The target is a nuclear transport factor 2 family protein from Streptomyces.

Target sequence: MSRFADTPPDRFLEDFYASFHEEALSCDADGGDVGAVVDRYFSPGFVQISDGIVIDREKLIAHLRPVRKMVESGHYEVLEALADGDRLAARMVIRAVTRKGRKIDTEVHLFGTVDDQGRFRRLDQITRTLGDAQGSP

Starting design, an 83-residue minibinder: LSPRERLRRLMERHPSVSARLGGAYGNIVSQEAFEKNLEEVSEEELEEDIEEFFEESPEFTEEDREEIREVVREANRAAKRRR

Modelled complex:
Amino acid sequence: MSRFADTPPDRFLEDFYASFHEEALSCDADGGDVGAVVDRYFSPGFVQISDGIVIDREKLIAHLRPVRKMVESGHYEVLEALADGDRLAARMVIRAVTRKGRKIDTEVHLFGTVDDQGRFRRLDQITRTLGDAQGSP
Amino acid sequence: LSPRERLRRLMERHPSVSARLGGAYGNIVSQEAFEKNLEEVSEEELEEDIEEFFEESPEFTEEDREEIREVVREANRAAKRRR
């Protein structure tokens, strides 16, 4: 059974990031449960490469701690997504406002693989920071 | 090593630095976004952001903290020189 036969890849990604972000933000503020959140969304042995920067599970946990306190607002917008078996490719925009009120919009192109539980085993990402004149596509 | 290469190596070891200091949000890490934010932030604001980061990330040794301060400050100066 294809994972994306019943849930199209763009819907999968929208649901994934909405749930992941909400759970990461609602973790115990003293950091007790961030690892549990990561394990619900990312496979054992997960590796991510973002613009050539390698991030494993331990580094992702450390990355998420400051995000919980720093995001004034933000959301993920999937512009297009394709899937073949357990593989996924997508183009997304992340629109965020920092605590200083600065708007930072980032376009993300990703390829990933997903395990049979819907967790990412691998993510490869390339990003581009969008300018102030850049609107939603 | 150049300031840009030092920053990249720092981000490879400690990607959470870019998350707090303006590089990316969620699980997205971008050196370009980090450098753009470093270009705009004042020195005073940067120092406040660094100290808040360490308060939220108690796992760093004092050696790591000194490296992070040195590398991020140099990247801030380098980003402003490129303007």

All structures and binding outcomes described here come from computational prediction, and none has been measured.

## Mutant 1: E40N

With E40N, the binder is predicted to bind the target about as tightly as before. Binder residue 40 lies in helix 3 and only grazes the target's R102, whether it is glutamate or asparagine. Removing a negative charge near an arginine could be costly, but this pair seems too loosely associated for it to matter here. The starting design remains the running best.

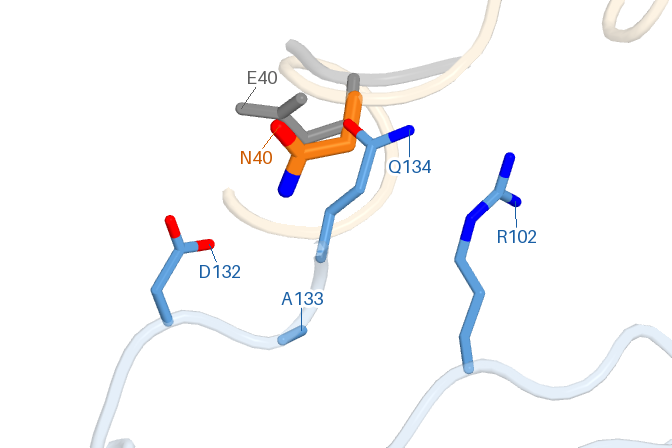
The binder's E40N near target R102, D132, A133 and Q134, with the old side chain in gray, the new one in orange and target residues in blue. Dashes in these pictures mark polar contacts in a single prediction; the text counts only contacts that most of the models share.

## Mutant 2: N37L

Against the target, the N37L variant is predicted to perform worse than the running best. The binder's N37, also in helix 3, hydrogen bonds to target R102. Leucine is similar in size but has no polar group to accept that bond, which may explain the loss. The mutant's placement is too uncertain to say what the leucine touches, and N37 stays.

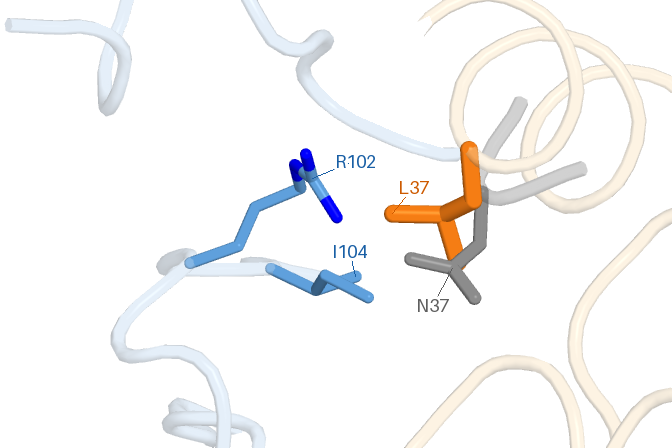
N37L beside target R102 and I104.

## Mutant 3: Y25N

When the binder is modified by Y25N, its predicted affinity holds steady. Y25, in the loop after binder helix 2, rests against target V71 and A96. Asparagine keeps the A96 contact, packs against target I94 and hydrogen bonds to target H21. The new interactions plausibly offset the loss of the ring, but with no net gain the substitution is set aside.

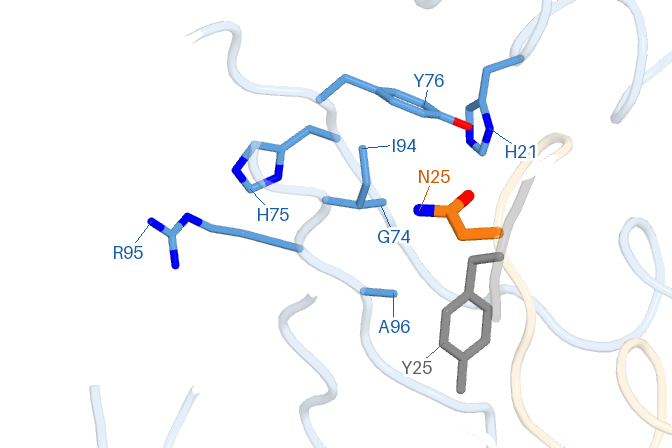
Y25N among target H21, Y76, I94 and A96.

## Mutant 4: E56N

With E56N, the modelled binding is about as tight as before. E56, in binder helix 4, lies against target K69 without forming a salt bridge, and the shorter, neutral asparagine does likewise. Elsewhere, binder S16 loses contact with target P66 at no evident cost. The running best is unchanged.

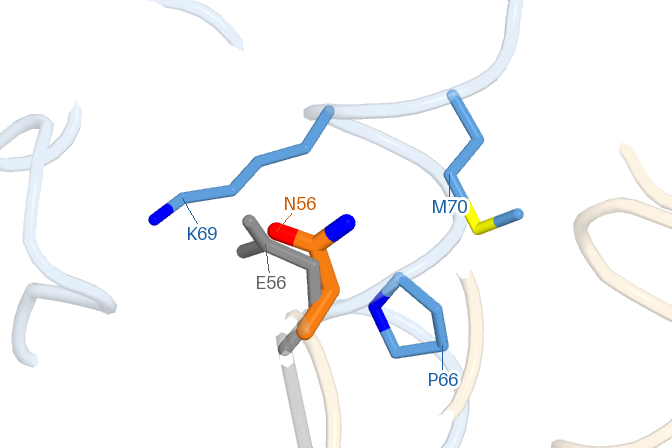
E56N near target P66, K69 and M70.

## Mutant 5: E56Q

The E56Q variant is expected to perform on par with the running best. Glutamine keeps glutamate's length, yet it gives up the packing on target K69 and merely brushes target R68. Binder S16 again leaves target P66. Taken together, the two amides suggest that position 56 needs neither its charge nor the K69 contact. The glutamate is retained.

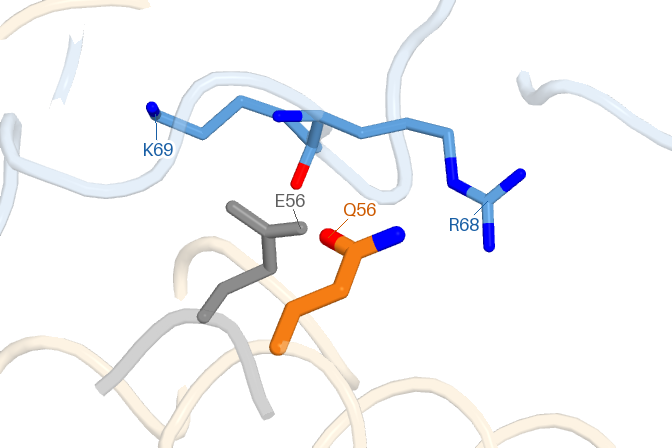
E56Q beside target R68 and K69.

## Mutant 6: I28V

Introducing I28V raises the binder's computed affinity. Isoleucine at this loop position packs against I94 and V108 on the target's strands. Valine, shorter by one carbon, keeps both contacts, and its backbone now hydrogen bonds to target H63. A likely reading is that the smaller side chain lets the loop settle into a better position while still covering the hydrophobic patch. I28V joins the running best.

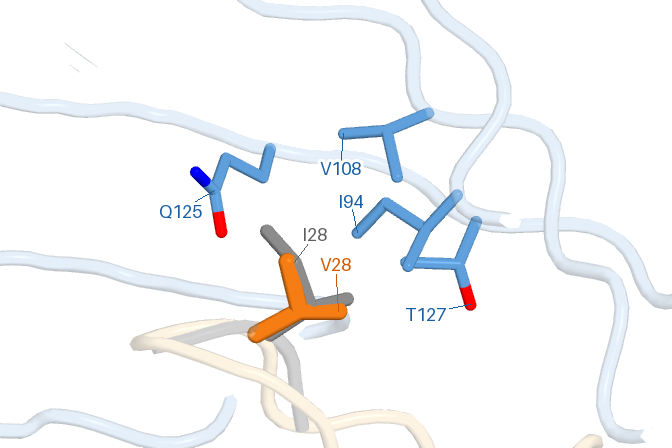
I28V against target I94, V108, Q125 and T127.

## Mutant 7: A33S

With A33S, the binder is predicted to hold the target less tightly. A33, in binder helix 3, lightly touches target I104, T106 and T129, whereas serine skims R128 and T129. The binder shifts: its P15 moves from target H63 to I53 and I55, its S16 and A19 leave target P66, and its Y25 meets target M70. The added hydroxyl may disturb how the helix sits without earning a hydrogen bond to the target. Alanine stays.

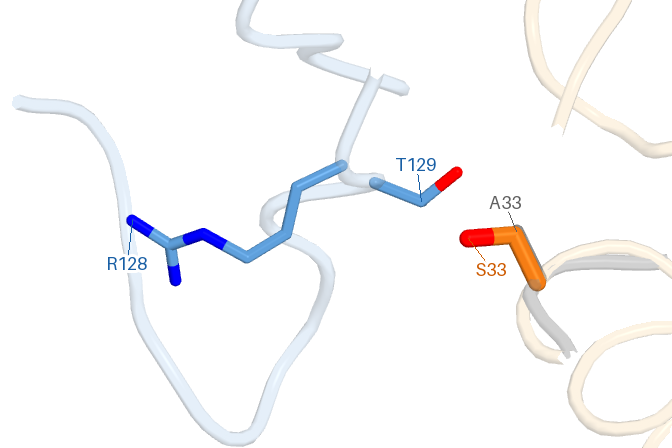
A33S near target R128 and T129, with the old binder laid onto the new pose.

## Mutant 8: N37A

Against the target, the N37A variant is predicted to perform far worse than the running best. The hydrogen bond to target R102 disappears, and alanine finds no lasting contact in its place. As the binder shifts, its E12, P15 and S16 lose their packing on target I53, H63 and P66, respectively, though P15 picks up I53. Since both leucine and alanine do poorly, the asparagine's polar amide probably helps anchor this pose, and it is kept.

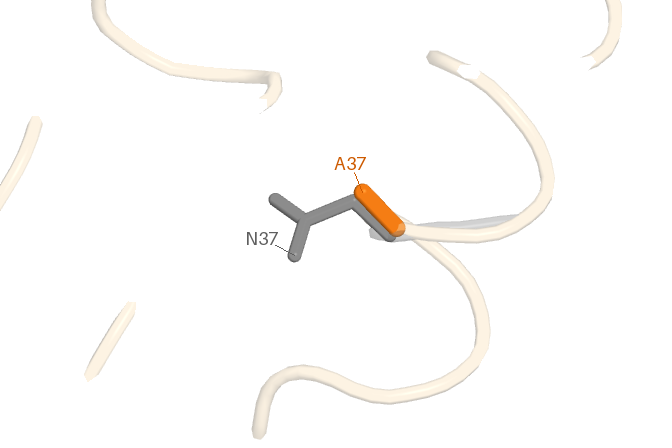
N37A with the old binder laid onto the new pose and no target residue close enough to draw.

## Mutant 9: E40S

When E40S is made in the binder, predicted affinity falls. Serine, like the glutamate before it, is only just in reach of target R102, so the contacts do not explain the drop. The substitution is not carried forward.

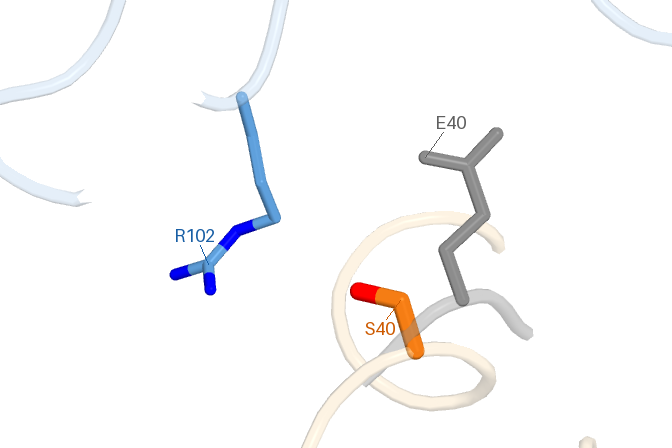
E40S near target R102.

## Mutant 10: E12D

With E12D, the modelled binding is weaker. E12, in binder helix 1, packs against target I53 and makes a backbone hydrogen bond to target K59. Aspartate keeps the charge and that bond but loses the packing, presumably because it is one methylene shorter. The binder also shifts, with its P15 trading target H63 for I53 and I55, its S16 and A19 leaving target P66, and its R20 reaching target M70. E12 stays.

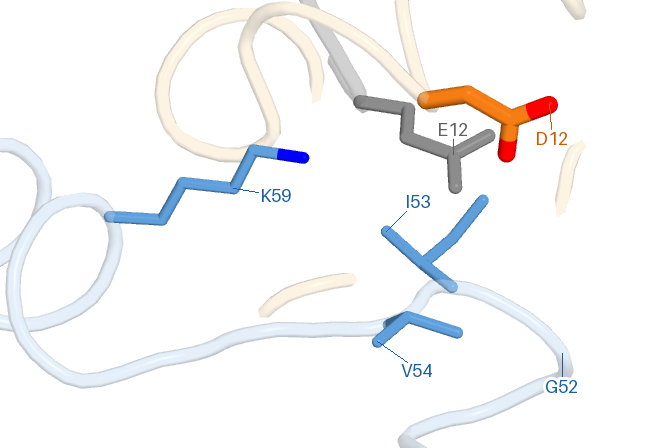
E12D beside target G52, I53, V54 and K59.

## Mutant 11: E40D

The E40D variant is expected to perform worse than the running best. Aspartate preserves both the charge and the glancing contact with target R102. Farther away, binder P15 gains target I55 and binder A19 loses target P66, but neither change clearly accounts for the result. Negative charge alone does not seem to be what matters at position 40, and glutamate remains.

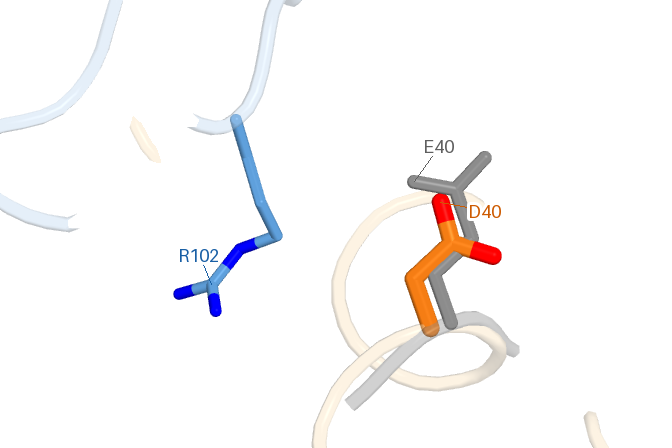
E40D near target R102.

## Mutant 12: R20I

Introducing R20I raises the computed affinity by a large margin. R20, in binder helix 2, packs against target P66 but also brings its positive charge close to target R99. Isoleucine only brushes target M70, so the gain more likely comes from relieving repulsion than from its own packing.

The neighbors rearrange too. Binder P15 exchanges target H63 for I53 and I55, binder S16 moves from target P66 to A62, and binder E12 releases target I53. Similar movements accompany the weaker mutants 7 and 10, so they are a poor guide to the outcome. The running best now carries I28V + R20I.

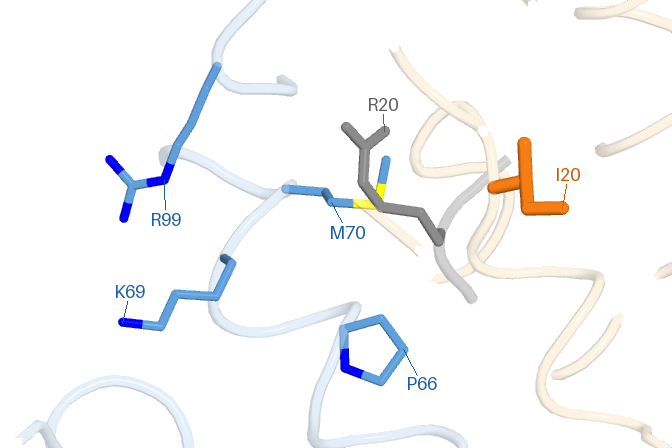
R20I near target P66, K69, M70 and R99.

## Mutant 13: E40S

With E40S on this new background, the binder is predicted to bind just as tightly as the running best. Neither glutamate nor serine now makes a lasting target contact, while binder N37 gains packing against target R102. The same substitution is unfavorable in mutant 9, which suggests that its effect depends on the rest of the design. E40 is retained.

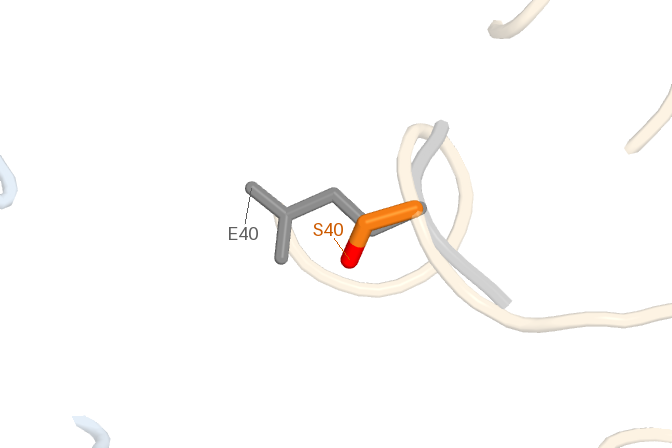
E40S, with no target residue close enough to draw.

## Mutant 14: Y25L

Against the target, the Y25L variant is predicted to perform better than the running best. By this stage, binder Y25 packs against target H21, V71, G74, Y76, I94 and A96, and hydrogen bonds to H21 and the G74 backbone. Leucine gives up those bonds. It keeps the packing on H21 and V71 and nestles among the target's helical residues A24, L25, L64, V67 and R68, a largely nonpolar setting that suits a branched aliphatic side chain.

The surrounding loop gains hydrogen bonds: the binder's G26 backbone to target Y76, its N27 backbone to target H63, and N27 to target Q125. Meanwhile, binder R8, M11 and A19 lose contact with target D51, I53 and P66, respectively. The leucine's fit and the reseated loop appear to outweigh these losses, and Y25L is carried forward.

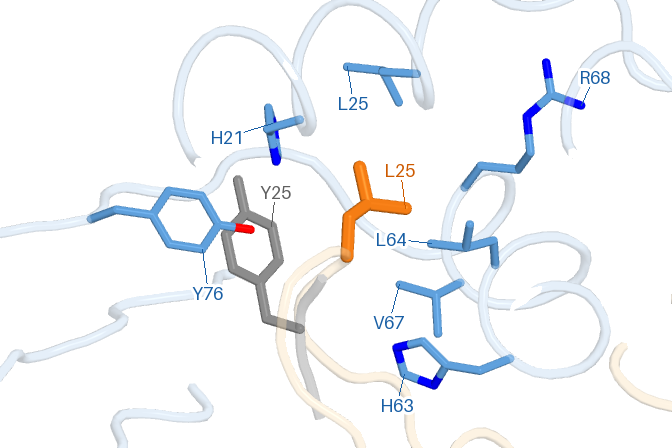
The binder's Y25L among target H21, L25, H63, L64, V67, R68 and Y76.

## Mutant 15: R69L

When the binder is modified by R69L, its predicted affinity falls. Position 69, in binder helix 5, has no stable target contact with either side chain, so any effect is presumably indirect. Binder R8 and M11 return to the target around D51 and I53. However, binder L25 loses its packing on target A24 and L25, and binder A24 loses a backbone hydrogen bond to target H63. The loosened loop may be the cost, and arginine stays.

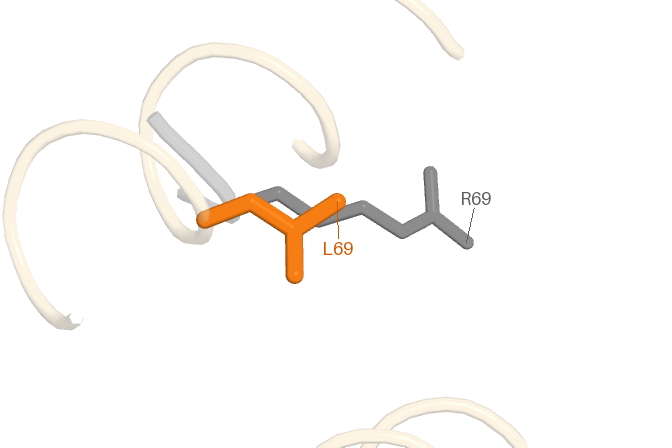
R69L, with no target residue close enough to draw.

## Mutant 16: A24S

With A24S, the modelled binding is about as tight as before. This binder loop residue hydrogen bonds to target H63 through its backbone, which serine does equally well. Binder M11 regains target I53, while binder L21 loses its packing on target R102, and the bonds from binder G26 and N27 to target Y76 and Q125 lapse. With no net benefit, alanine is kept.

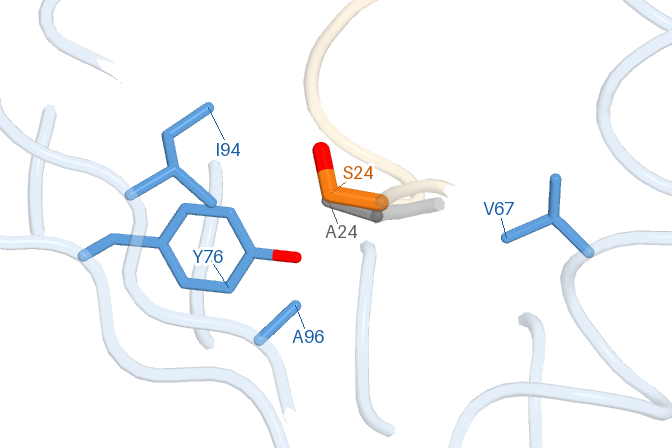
The binder's A24S near target V67, Y76, I94 and A96.

## The final design

The best design overall is mutant 14, which carries I28V + R20I + Y25L. It is predicted to bind far better than the starting design, and its interface is modelled with confidence.

Final sequence: LSPRERLRRLMERHPSVSAILGGALGNVVSQEAFEKNLEEVSEEELEEDIEEFFEESPEFTEEDREEIREVVREANRAAKRRR

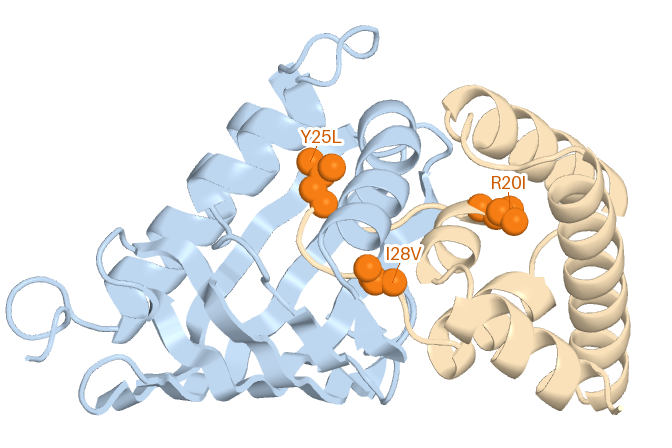
The whole final complex, with the target in pale blue, the binder in pale orange and the side chains that differ from the start as orange spheres.

## What this target wants

The predictions favor a binder loop that pairs compact hydrophobic side chains with hydrogen bonds. Leucine at binder position 25 fits among the target's helices, near L64, V67 and V71. Valine is preferred to isoleucine at 28 and ends up against target I55 and H63. The backbones of binder A24, G26 and N27 bond to target H63 and Y76, and N27 also bonds to target Q125. In helix 2, the binder's P15 covers target I53, I55 and K59, and its small S16 sits against target A62 and H63.

Around the target's basic residues, the models favor neutral or acidic partners. Replacing the binder's arginine at 20 with isoleucine, near target R99, gives the largest predicted gain. In the final complex, binder E45, D49 and E52 form salt bridges in the patch made by target K100 and R102, although no mutant tests them.

The predictions argue against positive charge at binder position 20, nonpolar replacements for N37, serine at 33, a shorter acid at 12 and leucine at 69. The evidence for 12, 33 and 37 comes from earlier poses, and none of them is a main contact in the final one. Position 56 tolerates amides and 24 tolerates serine, while no substitution tried at 40 improves predicted binding.